Reworking a nanobody against a DUF6974 domain-containing protein, one variant at a time

The target is a DUF6974 domain-containing protein from Alphaproteobacteria, and the binder is a nanobody. Residues are numbered sequentially along each chain.

Target sequence: MTKLMNVTIQTFKTENEMELSISRWDGVKDQFMPLFRDAGLVRYSTSKVWNREGQFQLLHVFEYRDQEAAEACIPIWQKIETKWKEKIENVTSGYRGVLIDQFNFDHHHH
Starting nanobody: DVQLVESGGGLVQPGGSLRLSCAASESISNFPYMAWYRQGPGEQRELVAVITRSGRQIYADSVKGRFTISRDNAKNMVYLLMSNLRPEDTAVYYCNRDENAPWGQGTQVTVSS

Predicted complex (target, then binder):
């Protein structure tokens, strides 16, 4: 059961920069997955935003076991950002919420 | 400005143990986490272990089962107990509370026969 949700919209100046960001994550993600699992990241999904014409945006949804799990993930995210000298310019906007209801209609896990 | 001083490194044979210490100049109790990192020769600094404010511990796969991170808030200390050391654990070890915060000098750990 997920207790904390974080939704982040990441906006890039160009499509190429957005695609580079996706490629960078894809190239390192397996290295960090065990750390995220132990820290309490329950689910992470990334989507390309399709209904904002002229904008290049990724929608990130993080489901953390609780606030402490979110805090434990901070150094992991920070370490990932240090993998590249050249930073991709972007603007982020986010919301954090406490999960009060959730249903999974594709799977039943007890 | 929080200053961090690492100590306890040294030369040790494979299979040996060391306890590293990190002394903070200010209270560490309010930081969301403290962490140990290491940097081997010619390598990027890598995350080794994390301890959260409440004491939850997270480890890199390469050290899991061999290293233990702990903290003593009353003494403003963070520790890394390293056991069953291997040559690939050779590195300068650093503690920090934020990748973007100033780094200390670190403490050298060398595992060699």

Every structure, contact and binding effect described here was computed, and none of it has been measured in a laboratory.

The first variant carried Arg56→Leu, in CDR2, and it came out far behind the starting design in the prediction. In the starting model, the Arg56 side chain hydrogen-bonded to the backbone of the target's Asp38 and Ala39 and lay against Ala39 and Glu68, with the target's like-charged Arg65 close by. Leu56 had no reliably modelled position. A likely factor is that leucine's side chain cannot form hydrogen bonds. The starting design remained the running best.

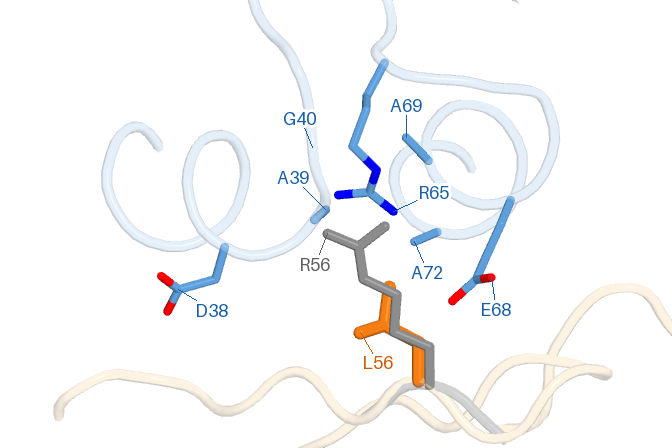
Arg56→Leu, with the old side chain in gray, the new one in orange and target residues including Asp38, Ala39, Arg65 and Glu68 in blue. The close-ups each come from a single predicted structure, whose polar contacts are dashed; the text follows the consensus of the predictions, so the two can differ.

Next came Tyr33→Arg + Arg56→Gln, predicted to fall far behind the running best. Tyr33, in CDR1, had rested against the target's Ile74 and Pro75 and hydrogen-bonded to Gln78. Neither new side chain could be placed with confidence, so there are no new contacts to compare. Arginine would put a charge where an aromatic ring had met two nonpolar residues, which probably hurt, but the pair cannot be separated. The starting design stayed in place.

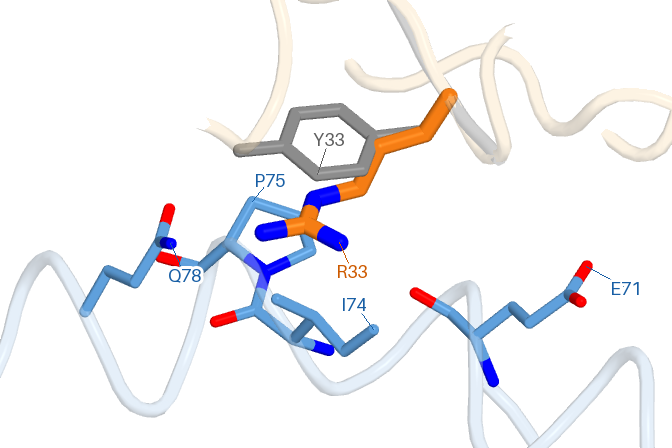
Tyr33→Arg, laid onto the earlier design's pose, with the target's Glu71, Ile74, Pro75 and Gln78.

Tyr33→Gly + Arg56→Glu touched the same two positions, and the prediction again put the variant far behind. No dependable placement emerged for either residue. Glycine has no side chain to replace the tyrosine ring against the target's Ile74 and Pro75, while glutamate brings a negative charge close to the target's acidic Asp38 and Glu68. Either could plausibly have done damage, and this variant doesn't show which did. It was not carried forward.

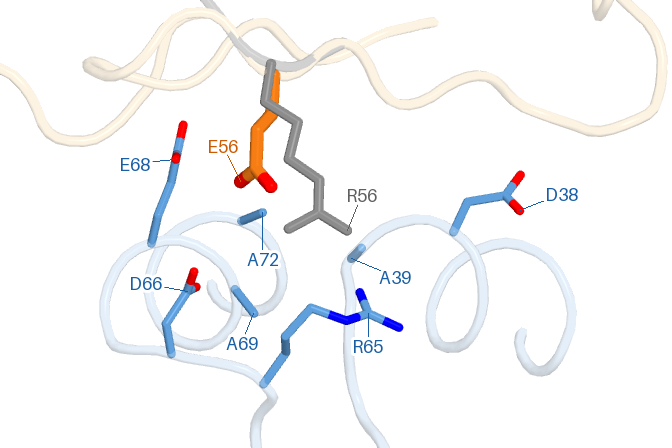
Arg56→Glu, laid onto the earlier design's pose, near the target's Asp38, Arg65, Asp66 and Glu68.

The variant with Thr52→Met + Asp98→Arg finished roughly level with the running best in the prediction. Thr52, in CDR2, had hydrogen-bonded to the target's Glu68 and touched Ala72; Met52 gave up that bond but reached Glu68, Glu71 and Ala72. In CDR3, Asp98 had hydrogen-bonded to Gln78, whereas Arg98 made only slight contact there. Elsewhere, the binder's Tyr33 lost its contact with Ile74 and Arg53 its salt bridge with Glu71. The contacts don't fully explain why so many losses cost so little. The starting design was kept.

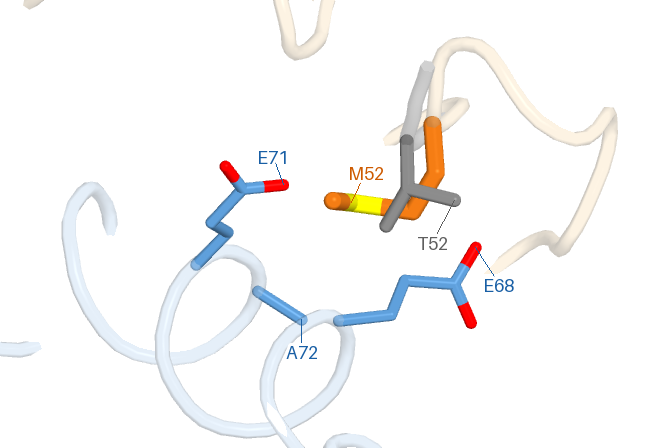
Thr52→Met beside the target's Glu68, Glu71 and Ala72.

Arg53→Trp, another CDR2 replacement, was predicted to land far behind. Arg53 had formed a salt bridge with the target's Glu71, and Trp53 had no trustworthy position in the model. Tryptophan is bulky and uncharged, so it cannot restore that ionic contact. The previous variant lost the same salt bridge without falling behind, however, so tryptophan's size may also have mattered. The running best did not change.

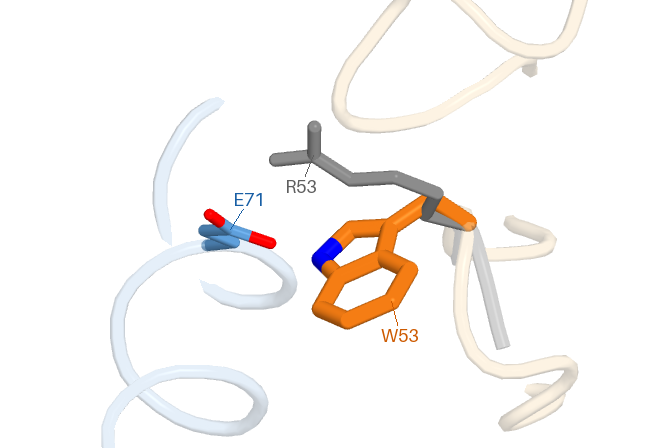
Arg53→Trp, laid onto the earlier design's pose, with the target's Glu71.

With Val50→Met, the computed result was again far behind the running best. Val50 is a CDR2 residue that had nestled against the target's Pro75. Methionine is also nonpolar, so polarity is an unlikely culprit; its longer side chain may simply have fitted poorly. The model offered no clear pose for Met50 that could test this idea. Valine was retained.

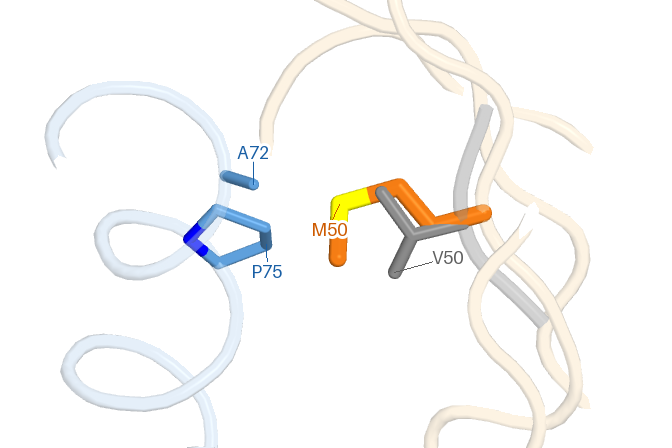
Val50→Met near the target's Ala72 and Pro75.

Pro32→Lys, in CDR1, came out ahead in the prediction and became the new running best. Pro32 had lain against the target's Glu71, and Lys32 held the same contact. The likely benefit is charge: lysine is positive and Glu71 negative, although the model showed no distinct salt bridge between them. Nearby in CDR2, the binder's Arg56 gained a salt bridge with the target's Asp66 and lost its contact with Ala39.

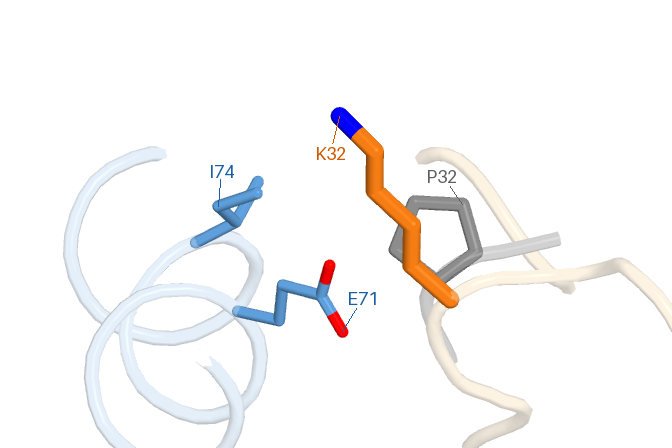
Pro32→Lys beside the target's Glu71 and Ile74.

On that background, Ser54→Lys was tried in CDR2, and this variant too was predicted to come out ahead. Ser54 had hydrogen-bonded to the target's Glu68; Lys54 met the same residue only lightly. Even so, a positive charge near an acidic residue may help. The model also showed the binder's Tyr37 now touching the target's Lys79, and the backbone of Arg56 hydrogen-bonding to Glu68. Lys54 was carried forward with Lys32.

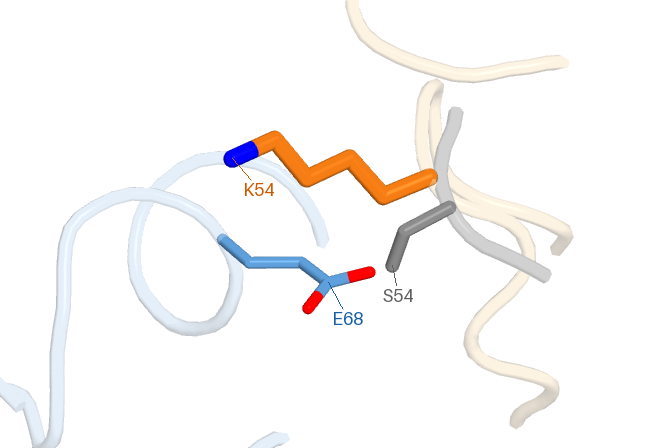
Ser54→Lys near the target's Glu68.

Arg56→Leu + Ile58→Val came out ahead of the new running best in the prediction, and both replacements were kept. By this point, Arg56 no longer showed its side-chain hydrogen bonds to Asp38 and Ala39. It touched the target's Glu68 and hydrogen-bonded to it through its backbone, and Leu56 preserved both interactions. Losing the like charge beside the target's Arg65 may have helped. Val58 kept Ile58's contacts with Asp38 and Ala39 and added Leu35, while the binder's Glu99 lost its packing contact with Lys79. Arg56→Leu had failed alone on the starting design, but the background had since changed, so credit cannot be assigned to either replacement.

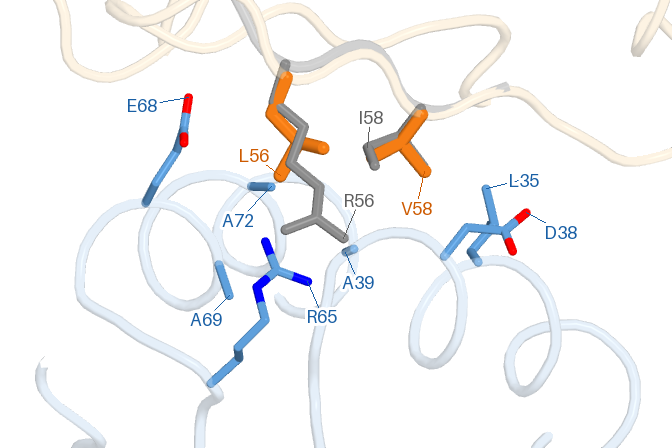
Arg56→Leu + Ile58→Val, with target residues including Leu35, Asp38, Ala39, Arg65 and Glu68.

Val58→Trp followed at one of those positions, and the prediction placed it far behind. Val58 had sat against the target's Leu35, Asp38 and Ala39. No confident arrangement was found for Trp58. Tryptophan is much larger than valine, and a lack of room is the simplest explanation. The running best kept Val58.

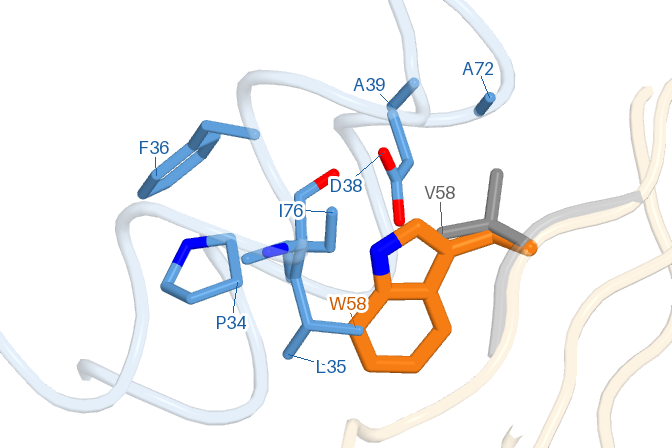
Val58→Trp, laid onto the earlier design's pose, among target residues including Leu35, Asp38 and Ala39.

The variant Tyr33→Lys + Val50→Ile also dropped far behind in the prediction. Tyr33 still rested against the target's Ile74 and Pro75 and bonded to Gln78, while Val50 touched Pro75. Neither replacement had a reliable modelled position. Lysine swaps an aromatic ring for a flexible, charged chain beside nonpolar residues, a probable drawback. Isoleucine is only slightly larger than valine, and its share of the loss is unknown. Neither was adopted.

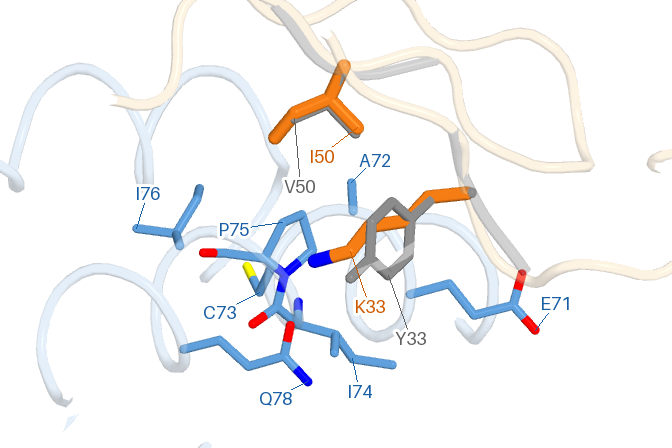
Tyr33→Lys + Val50→Ile, laid onto the earlier design's pose, with target residues including Ile74, Pro75 and Gln78.

For Tyr33→Phe + Tyr59→Phe, the prediction was about even with the running best. Phe33 stayed against the target's Ile74 and Pro75 but lost the hydrogen bond to Gln78. At position 59, also in CDR2, the faint contact with Leu35 and Asp38 was the same before and after. The result suggests that the ring at position 33 matters more than its hydroxyl group. Both tyrosines remained in the running best.

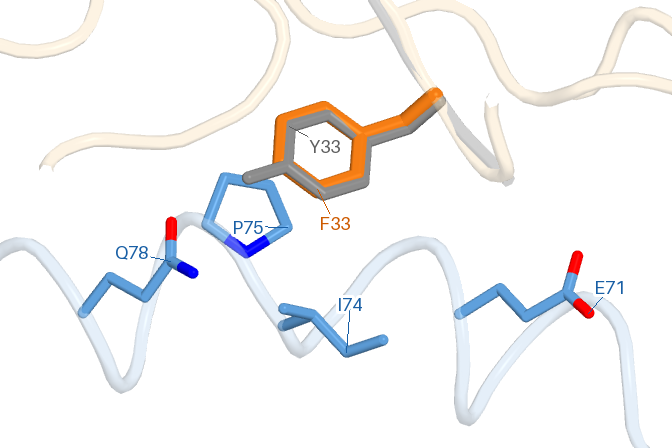
Tyr33→Phe near the target's Glu71, Ile74, Pro75 and Gln78.

Tyr33→Met + Lys54→Val was predicted to trail the running best by a wide margin. The model did not settle on a position for either new side chain. Methionine is nonpolar but has no aromatic ring to set against the target's Ile74 and Pro75, and valine removes the positive charge near Glu68. Both changes could plausibly hurt, and nothing here separates them. Tyr33 and Lys54 were kept.

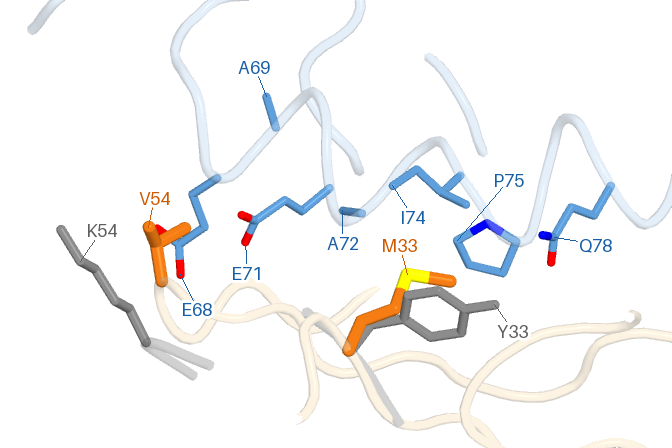
Tyr33→Met + Lys54→Val, laid onto the earlier design's pose, with target residues including Glu68, Ile74, Pro75 and Gln78.

In CDR3, Asp98→Pro came out far behind in the prediction. Asp98 had hydrogen-bonded to the target's Gln78; Pro98 had no lasting contact with the target. The neighbouring Glu99 also lost its backbone hydrogen bond to Gln78 and its packing there, and Tyr37 lost its contact with Lys79. Since Arg98 had earlier been tolerated alongside another replacement, the stiffness proline gives a backbone may have mattered more than the missing side-chain bond. Asp98 stayed.

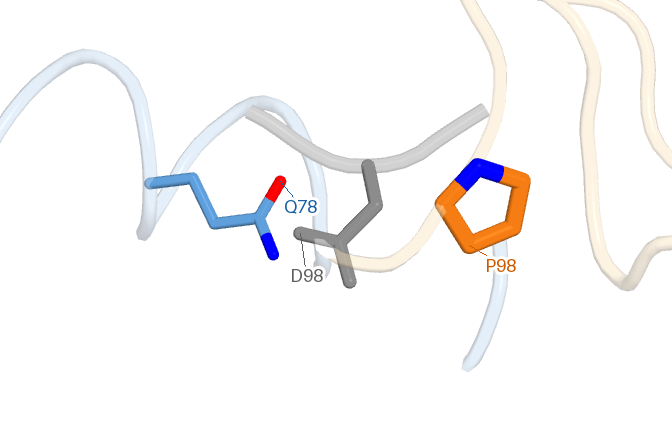
Asp98→Pro beside the target's Gln78.

Leu56→Phe drew level with the running best in the prediction. Leu56 had touched the target's Glu68 and hydrogen-bonded to it through its backbone. Phe56 spread over Ala39, Arg65, Glu68 and Ala72, but the backbone bond no longer appeared. The broader contact of a larger side chain may have offset that loss. Leucine was retained.

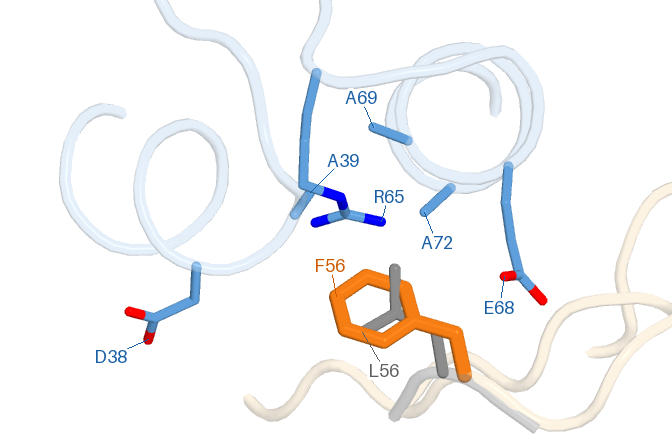
Leu56→Phe among target residues including Ala39, Arg65, Glu68 and Ala72.

Tyr59→Arg likewise made almost no difference to the predicted result. Tyr59 had only grazed the target's Leu35 and Asp38, and Arg59 did the same. With so little contact on either side of the change, a small effect is unsurprising, even for a replacement that adds a charge. The running best kept Tyr59.

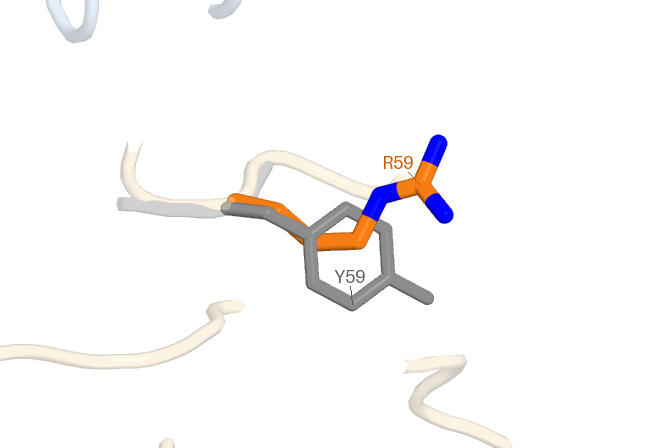
Tyr59→Arg, with no target residue close enough to be drawn.

The best design overall therefore combines Pro32→Lys, Ser54→Lys, Arg56→Leu and Ile58→Val. It was predicted to come out far ahead of the starting nanobody, with moderate confidence in its modelled interface.

Final nanobody: DVQLVESGGGLVQPGGSLRLSCAASESISNFKYMAWYRQGPGEQRELVAVITRKGLQVYADSVKGRFTISRDNAKNMVYLLMSNLRPEDTAVYYCNRDENAPWGQGTQVTVSS

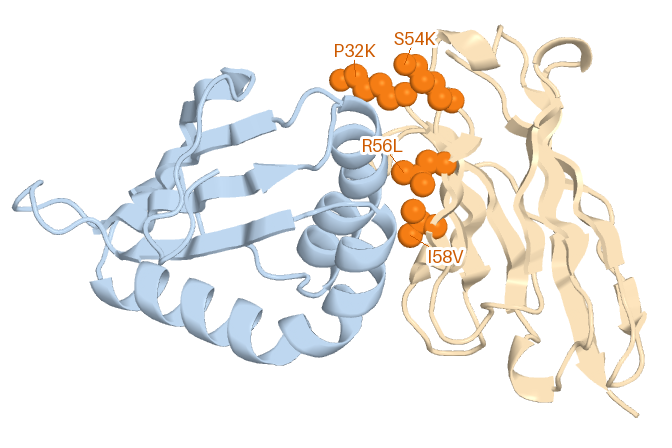
The whole final complex, with the target in pale blue, the binder in pale orange and the side chains that differ from the start as orange spheres.

What the predictions favor for this target is a binder that matches both its acidic and its nonpolar patches. Near Glu71 and Glu68, they favor positive charge: lysine at 32 and 54, and arginine at 53, where tryptophan did badly. At 33, they favor an aromatic ring against Ile74 and Pro75. Phenylalanine held level there, while arginine, glycine, lysine and methionine all fell far behind, though always alongside a second replacement.

Compact nonpolar side chains suit two other positions. Valine is the safest choice at 50, where methionine failed alone and isoleucine failed in a pair, and at 58, where tryptophan failed. Position 56 depends on its surroundings: leucine failed on the starting design but was part of a later gain, and phenylalanine then matched it.

In CDR3, proline at 98 is best avoided, and Glu99 is worth keeping for its modelled salt bridge with Lys79 and backbone bond to Gln78. Position 59 appears tolerant. In the framework, Arg45, Leu47, Asp61 and Lys64 also touch the target in the final model, but they were never varied, so their importance remains open.